# Tuning a nanobody against a Neobacillus cucumis CBS domain protein

Target, a CBS domain-containing protein from Neobacillus cucumis: MTTVQDIMSKDVKVCTLHEPVTAAAKIMRDINCGSVPVCEDKKVVGMITDRDIVLNCVADEKNCSSIHCHEIMTSEVITCSPETDAHECARMMSENQIRRIPVVQNGELVGMCAIGDLATVDIHINEAGDALSHISQSLQ

Starting nanobody (VHH): QVQLVESGGGLVQAGGSLRLSCAASGFISNPILMAWYRQAPGKEREWVAAIIVRSGTLKYADSVKGRFTISRDNAKNTVYLQMNSLKPEDTAVYYCYVLSRRKYWGQGTQVTVSA

A model of the two together, with the target as the first chain:
């Protein structure tokens, strides 16, 4: 049985509540991802996505360097634990139409599980395929 | 619905002081961050001061450092902004903001600083 702890990334790039939105955007560019956890003292308090930035900053013609992450982030974050089964993590990604899930232990961020991490495990190919198909449909 | 209500605004001469208060009309569970913003006529709304609830960390915009102090009263769930050494440039509508599971904005209170 493969758990999230077995496949997760431990070096998680995050932004803080009061950092400008451009800090999140730079992380997205630098590690090629569409979402970044927003943290305070190792606790995940939100998620900010490239869609959040486009819809709530760029579309409103706001100066993204003057807008803070807490202003546009989603405060209700889907998370999992290190003990979560990899099949369950894939199902959570599919059901919630997300590609990255923060891994939380004892209230603290300990890792990040991305859909690509699931693809490195043969036993989860079907679940990863289903998640990618579901996410692609929501983008249309 | 919970509403934030600001008070304490008004007209004051340059160099004067005002204290703004912000109270919630109901319960807001587990606040994460409390802040004040302001918007002058013809300008974008800008951040002024914030308190990160868990750590107690206080943050201020450069334009108000040393003159403004943000604080809160946990018992009353009220946030304050003490504004000293006021300048005409501080003239704006001041908005209270509370972040929890949801984002709450106040209706604003006018502060006018005359020369």
């Amino acid at each position: 049985m493969t758990t999230v702890q077995d496949i997760m990334s431990k070096d998680v790039k995050v932004c803080t509540l009061h950092e400008p939105v451009t800090a999140a955007a730079k992380i997205m560019r630098d590690i090629n991802c569409g979402s970044v956890p927003v943290c305070e003292d190792k606790k995940v308090v939100g998620m900010i996505t490239d869609r959040d930035i486009v819809l709530n900053c760029v579309a409103d013609e706001k100066n993204c360097s003057s807008i803070h992450c807490h202003e546009i982030m989603t405060s209700e974050v889907i998370t999992c634990s290190p003990e979560t089964d990899a099949h369950e993590c894939a199902r959570m990604m599919s059901e919630n139409q997300i590609r990255r899930i923060p891994v939380v232990q004892n209230g603290e961020l300990v890792g990040m599980c991305a859909i690509g991490d699931l693809a490195t495990v043969d036993i989860h190919i079907n679940e990863a395929g289903d998640a990618l198909s579901h996410i692609s449909q929501s983008l249309q | 619905q919970v509403q934030l209500v600001e008070s304490g605004g008004g007209l004051v001469q340059a160099g004067g002081s005002l204290r703004l208060s912000c109270a919630a009309s109901g319960f807001i569970s587990n606040p994460i961050l409390m802040a004040w913003y302001r918007q002058a006529p013809g300008k974008e709304r800008e951040w002024v001061a914030a308190i990160i609830v868990r750590s107690g960390t206080l943050k201020y915009a450069d334009s108000v450092k040393g003159r403004f102090t943000i604080s809160r009263d946990n018992a009353k769930n009220t946030v304050y902004l003490q504004m000293n050494s006021l300048k005409p440039e501080d003239t704006a509508v001041y908005y209270c903001y509370v972040l929890s599971r949801r984002k709450y904005w106040g209706q604003g209170t006018q502060v006018t600083v005359s020369a």

The site takes in the target's helical stretch from His70 to Ile72, strand residues Glu40, Lys43 and Val45, and loop residues including Leu17, His18, Met73, Ser75 and Glu76. Initially, CDR1 meets Leu17 and His70, CDR2 reaches His18, Glu40 and Lys43, and CDR3 runs from His70 to Glu76. The binder's framework contributes too, with Tyr37 on the target's Glu71 and Trp47 on its His18 and His68.

Every structure is computed, and every outcome comes from comparing predicted interfaces, with nothing measured. Each round makes changes to the best nanobody so far, which I call the template. Numbering is sequential along each chain, with no antibody scheme applied.

## The CDR loops across the site

In round 1, Met34Ala with Ile52Tyr is expected to weaken binding sharply. The binder's Met34 has no steady contact, while its Ile52 rests against the target's Glu40. The variant cannot be placed reliably, so there are no new contacts to explain the loss, and the starting design remains the template.

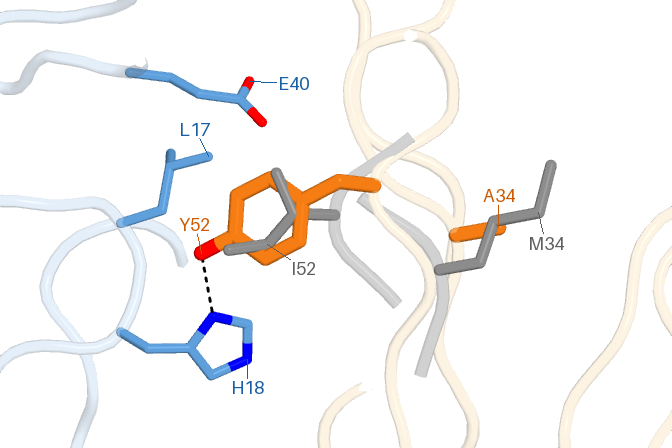
Ile52Tyr and Met34Ala with the target's Leu17, His18 and Glu40, showing old side chains in gray, new ones in orange and target residues in blue. Here and below, any dashes link polar atoms that lie close in one sampled model; the text follows the consensus of the predictions, so the two can differ.

Round 2's variant, with Ser55His, Ser100Tyr and Lys103Tyr, performs far worse than the template in the prediction. Ser55 only grazes the target, but Ser100 hydrogen-bonds through its backbone to the target's Ser75, and Lys103 lies along Glu71 while bonding to the Met73 backbone. Losing a flexible, positive side chain beside a glutamate could hurt, though the variant's position is too uncertain to tell.

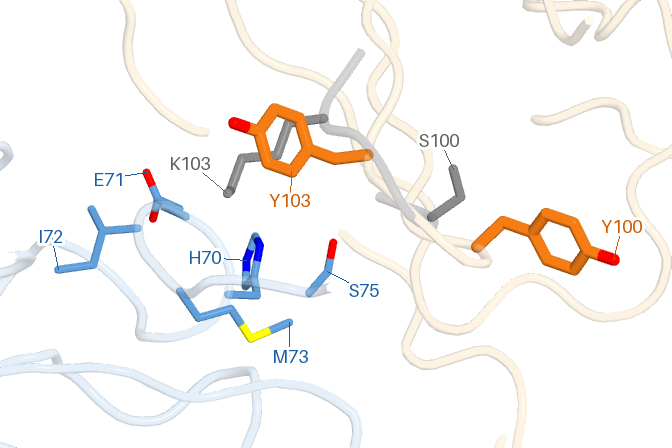
Lys103Tyr and Ser100Tyr with the target's His70, Glu71, Met73 and Ser75.

Introduce Ile32Leu, Leu99Tyr and Lys103Ile in round 3 and you get a steep decline in predicted binding. The original residues touch the target's Leu17, His70 and Glu71, respectively. No dependable complex emerges. Isoleucine cannot make lysine's side-chain hydrogen bond, but any of these changes could be responsible.

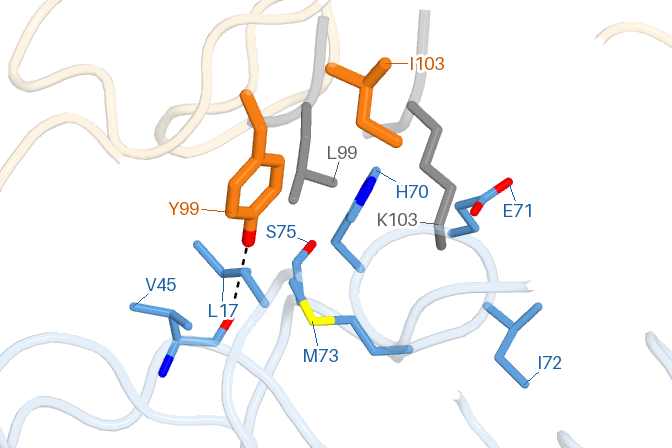
Leu99Tyr and Lys103Ile with the target's His70, Glu71, Met73 and Ser75.

If Lys59Thr and Leu99Ile go in, as in round 4, modelled binding weakens greatly. In the template, Lys59 leans on the target's His18 and Leu99 on His70. Threonine has less reach and isoleucine branches closer to the backbone, but without a trustworthy structure the cause stays open.

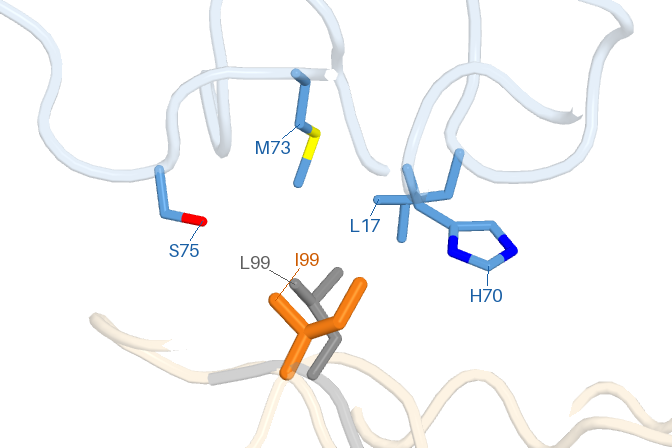
Leu99Ile with the target's Leu17, His70, Met73 and Ser75.

Round 5 combines Ile32Val, Ser100Gly and Arg101His, which are expected to weaken binding. Ile32 touches the target's Leu17, Ser100 bonds to Ser75, and Arg101 forms a salt bridge with Glu76. A shorter, mostly neutral histidine would struggle to keep that bridge, although the variant's placement is unresolved. The template is still the starting design.

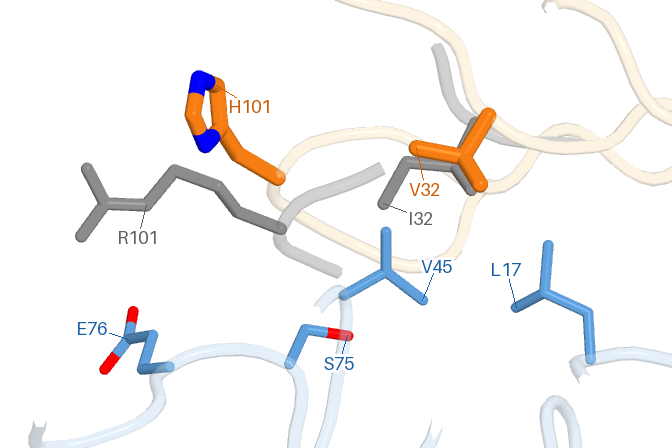
Ile32Val and Arg101His with the target's Leu17, Val45, Ser75 and Glu76.

## Around the target's Leu17, His70 and Ser75

Round 6's variant, Ile32Leu with Leu99Val, performs better than the template in the prediction. Leu32 keeps the target's Leu17 and also reaches Val45, a natural greasy partner, while the smaller Val99 still touches His70. Elsewhere, the binder's Arg54 gains a salt bridge to Asp41, and its Tyr97 adds a bond to the His70 backbone. That suggests a subtle reseating, which neither change can claim alone. Both carry forward.

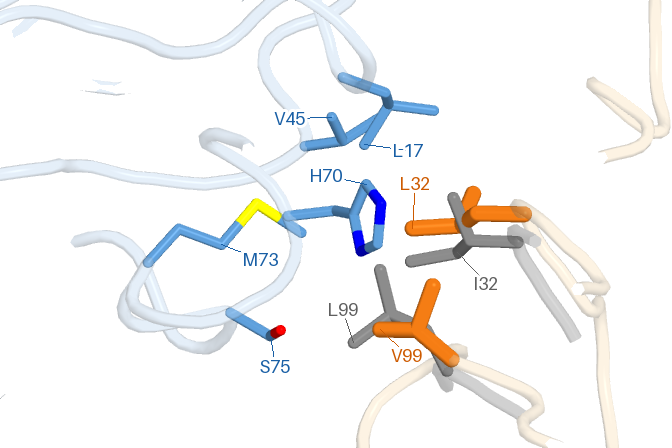
Leu99Val and Ile32Leu with the target's Leu17, Val45 and His70.

Introduce Ile52Tyr and Ser100Ala in round 7 and you get a large drop in predicted binding. Ile52 now only brushes the target's His18 and Glu40, and Ser100's bond to Ser75 uses a backbone that alanine also has. These contacts do not explain the drop, and the variant has no reliable docking of its own.

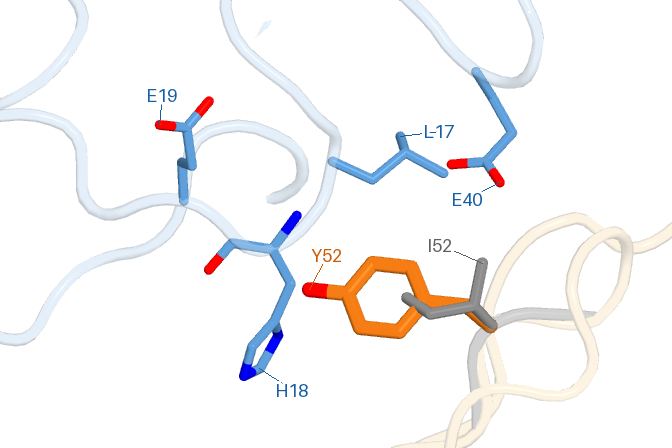
Ile52Tyr, laid onto the template's pose, with the target's Leu17, His18 and Glu40.

If Arg54Gln and Ser100Tyr are introduced in round 8, binding is predicted to weaken. Gln54 gives up the salt bridge to the target's Asp41 and merely skims Glu40, Asp41 and Lys43. Tyr100 loses the backbone bond to Ser75. Neither supplies a firm replacement contact, which plausibly accounts for the result.

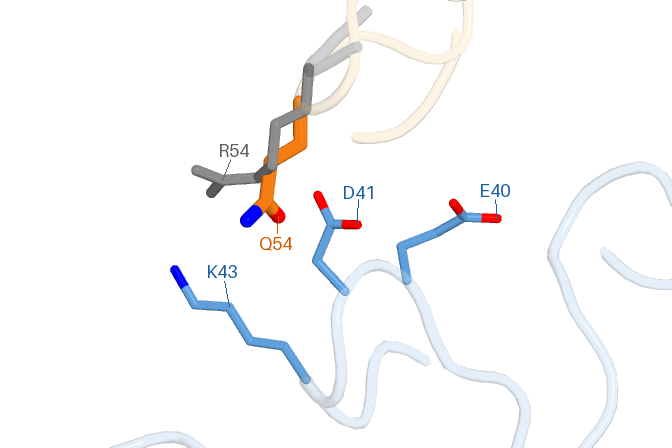
Arg54Gln with the target's Glu40, Asp41 and Lys43.

Round 9's Tyr97Asn and Val99Ile are expected to weaken binding severely. Both original residues sit against the target's His70, and Tyr97 hydrogen-bonds to it as well. The variant finds no convincing position. Losing the aromatic ring may matter, but isoleucine at 99 also featured in round 4's decline.

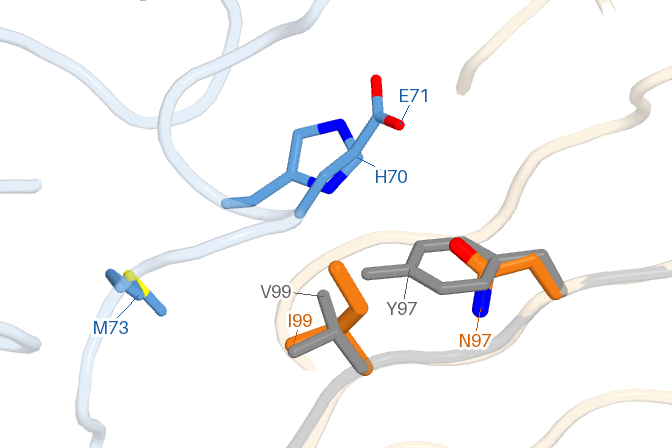
Val99Ile and Tyr97Asn, laid onto the template's pose, with the target's His70, Glu71 and Met73.

Round 10's Leu33Arg and Ser100Gly variant performs far worse than the template computationally. Leu33 nestles against the target's His70, where a long, charged arginine may fit poorly, and glycine could loosen the backbone that bonds to Ser75. Both are guesses, since the complex is poorly defined. The round 6 design stays.

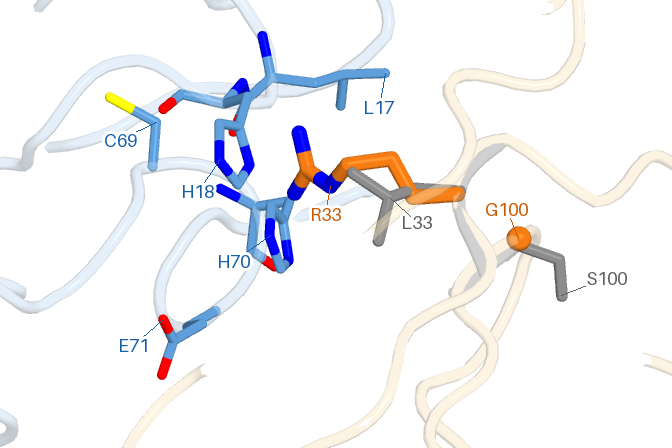
Leu33Arg and Ser100Gly, laid onto the template's pose, with the target's Leu17, His18 and His70.

## The target's His18 and Glu40, and neighboring His70

Introduce Ile52Tyr and Arg54Ile in round 11 and you get an improvement in predicted binding. Where Ile52 hardly made contact, Tyr52 settles against the target's Leu17, His18 and His70 and hydrogen-bonds to His18. Ile54 trades the Asp41 salt bridge for packing along Glu40, Asp41 and Lys43, whose carbon stems offer some nonpolar surface. The binder's Ser55 now touches and bonds to Glu40, while Tyr97 loses its bond to the His70 backbone.

This becomes the template. Since Ile52Tyr was part of the declines in rounds 1 and 7, its value appears to depend on its neighbors, perhaps Ile54.

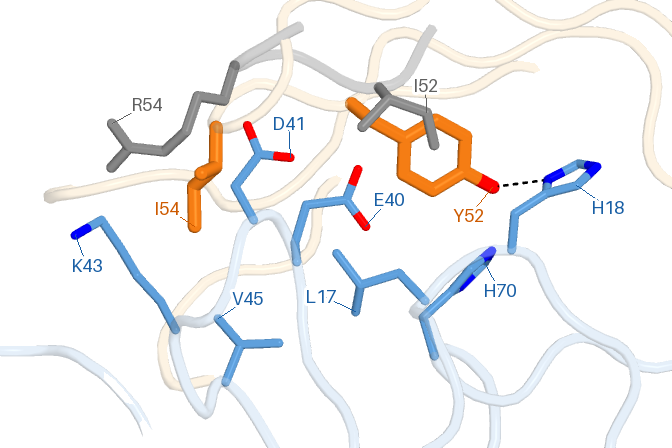
Arg54Ile and Ile52Tyr with the target's Leu17, His18, Glu40, Asp41, Lys43 and His70.

If Tyr52Gln and Ser55Arg are introduced in round 12, predicted binding falls steeply. Gln52 bonds to the target's Glu40 but abandons all the ring's contacts. Arg55 loses serine's bond and scarcely reaches Glu40 or Asp41, despite its complementary charge. Leu33 also slips off Leu17, and Ile54 off Lys43. Tyr97 regains its bond to the His70 backbone, apparently too little compensation.

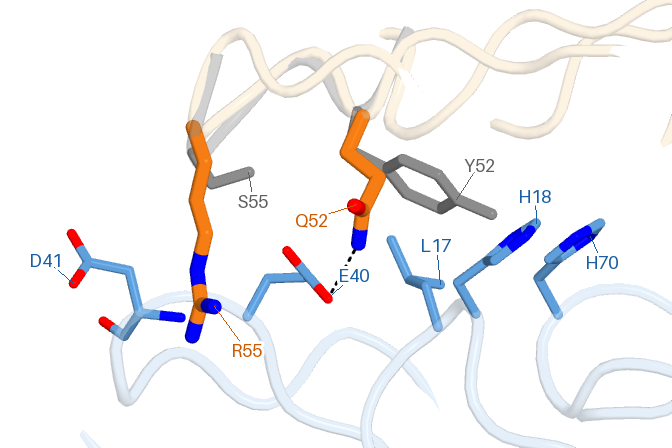
Tyr52Gln and Ser55Arg with the target's Leu17, His18, Glu40, Asp41 and His70.

Round 13's Leu33His, Tyr97Met and Ser100Tyr are expected to weaken binding greatly. They disturb Leu33's packing on the target's Leu17 and His70, Tyr97's hold on His70, and the residue bonding to Ser75. With no credible arrangement for the variant, the effects cannot be separated. The round 11 template stays.

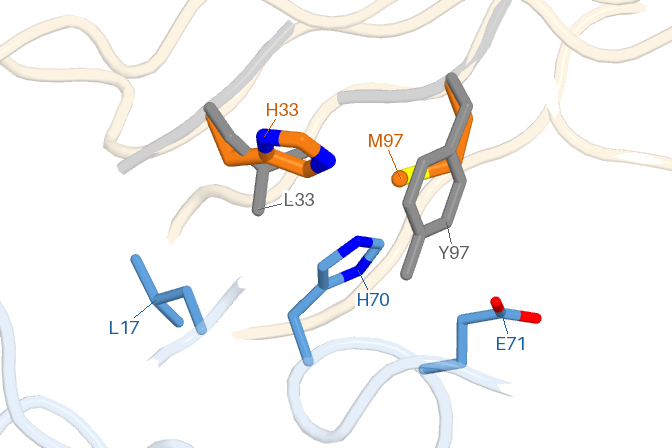
Leu33His and Tyr97Met, laid onto the template's pose, with the target's Leu17, His70 and Glu71.

## The target's His70 helix and Glu40 strand

Round 14's variant, with Met34Ala, Tyr97Phe and Ser100Ala, performs better than the template in the prediction. Phe97 lacks the hydroxyl that bonded to the target's His70, but its ring lies against both His70 and Glu71. The binder's Tyr37 and Tyr52 now bond to His70 instead, and Lys103 gains contact with Ile72. Ala100 keeps the backbone bond to Ser75, while position 34 still makes no steady contact.

Removing the hydroxyl may free His70 for other partners, though no change is isolated here. All three join the template, including alanines that appeared in earlier declines.

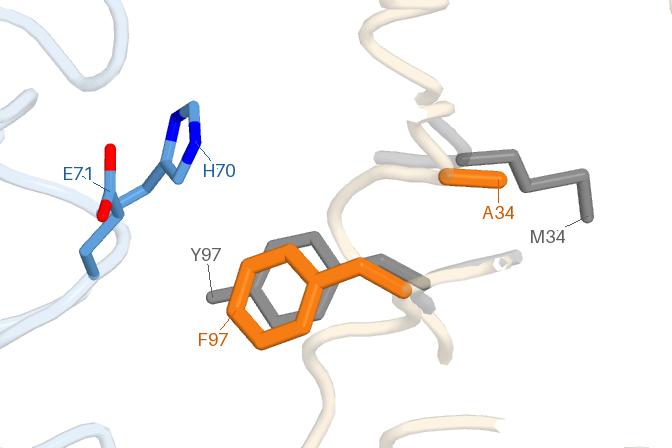
Tyr97Phe and Met34Ala with the target's His70 and Glu71.

Introduce Leu33Ile, Ile54Tyr and Ser55Leu in round 15 and you get a large decline in modelled binding. Ile33 retains the target's Leu17 and His70, so suspicion falls on CDR2. Tyr54 loses Lys43 and only grazes Glu40, while Leu55 touches Glu40 but has no hydroxyl to bond with it.

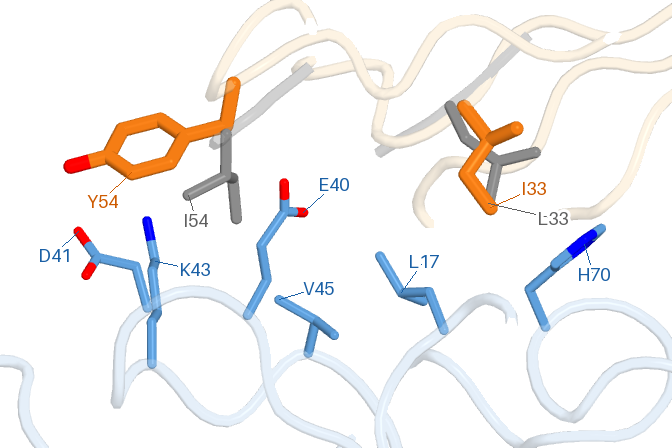
Ile54Tyr and Leu33Ile with the target's Leu17, Glu40, Lys43 and His70.

If Lys59Ser and Lys103His are introduced in round 16, binding is predicted to weaken sharply. The short Ser59 hardly reaches the target's His18. His103 looks well connected, keeping lysine's contacts and adding bonds to the His70 and Glu71 backbones. However, the binder's Tyr52 lets go of His70 and Leu33 leaves Leu17, so the local gain may come at the expense of the overall fit.

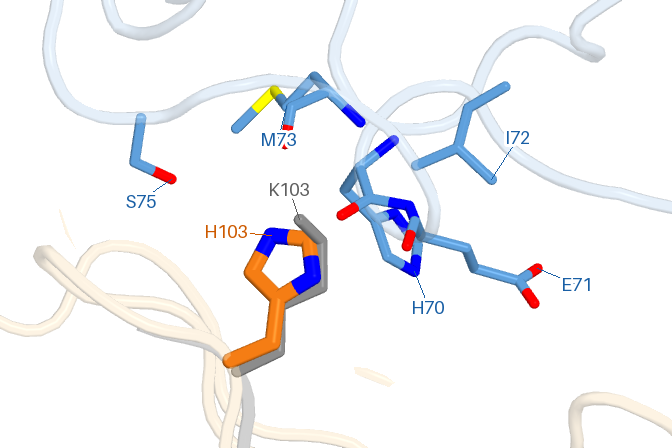
Lys103His with the target's His70, Glu71, Ile72 and Met73.

Round 17's Ile54Leu and Val99Leu are expected to weaken binding greatly. Leu54 keeps the target's Glu40 but loses Lys43. Leu99 presses on His70, which Val99 now only brushes, and Lys103 gains a bond to the Glu71 backbone. Meanwhile Tyr37 loses its His70 bond, Phe97 leaves Glu71 and Lys103 leaves Ile72. The larger residue at 99 may be nudging its neighbors out of place.

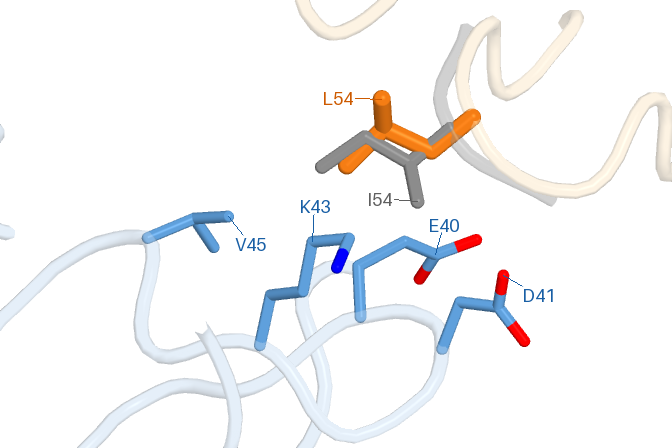
Ile54Leu with the target's Glu40, Asp41, Lys43 and Val45.

## The whole interface

The best design comes from round 14 and carries Ile32Leu, Met34Ala, Ile52Tyr, Arg54Ile, Tyr97Phe, Leu99Val and Ser100Ala. Its interface is modelled with confidence, and its predicted binding is far better than the starting nanobody's.

Final sequence: QVQLVESGGGLVQAGGSLRLSCAASGFISNPLLAAWYRQAPGKEREWVAAIYVISGTLKYADSVKGRFTISRDNAKNTVYLQMNSLKPEDTAVYYCFVVARRKYWGQGTQVTVSA

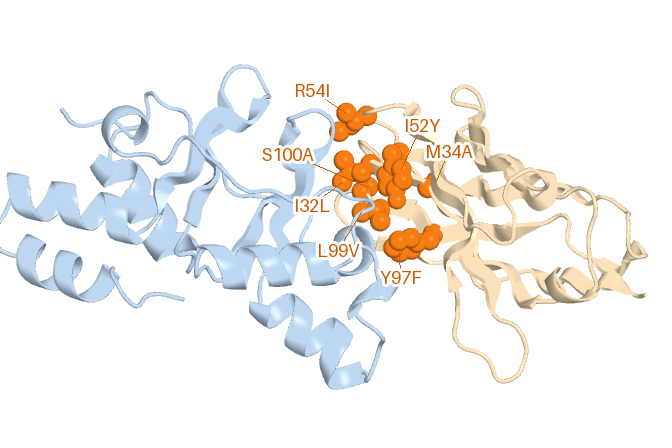
The final complex, with the target in pale blue, the binder in pale orange and side chains that differ from the start as orange spheres.

## What this target wants

The predictions favor surrounding the target's His70 with rings and nonpolar side chains. The binder's Phe97 and Leu33 provide packing, Tyr37 and Tyr52 supply hydrogen bonds, and a compact valine at 99 seems to leave them room. Leu32 and Leu33 cover the target's hydrophobic Val45 and Leu17, while Trp47, Tyr52 and the long Lys59 meet His18.

At the target's Glu40 and Lys43, the favored pairing is a branched isoleucine at binder position 54 with a small hydrogen-bonding serine at 55. Across the site, the predictions support keeping Lys103 by the target's Glu71 and Met73, Arg101 opposite Glu76, and a small residue at 100 whose backbone can bond to Ser75.

They argue against bulk at binder positions 55, 99 and 100, polar replacements at 33, shortening Lys59, and losing the ring at 97 or, once it is seated, at 52. Every round combines changes, so these preferences are inferences, and as Tyr52 shows, the same residue can fare very differently with different neighbors.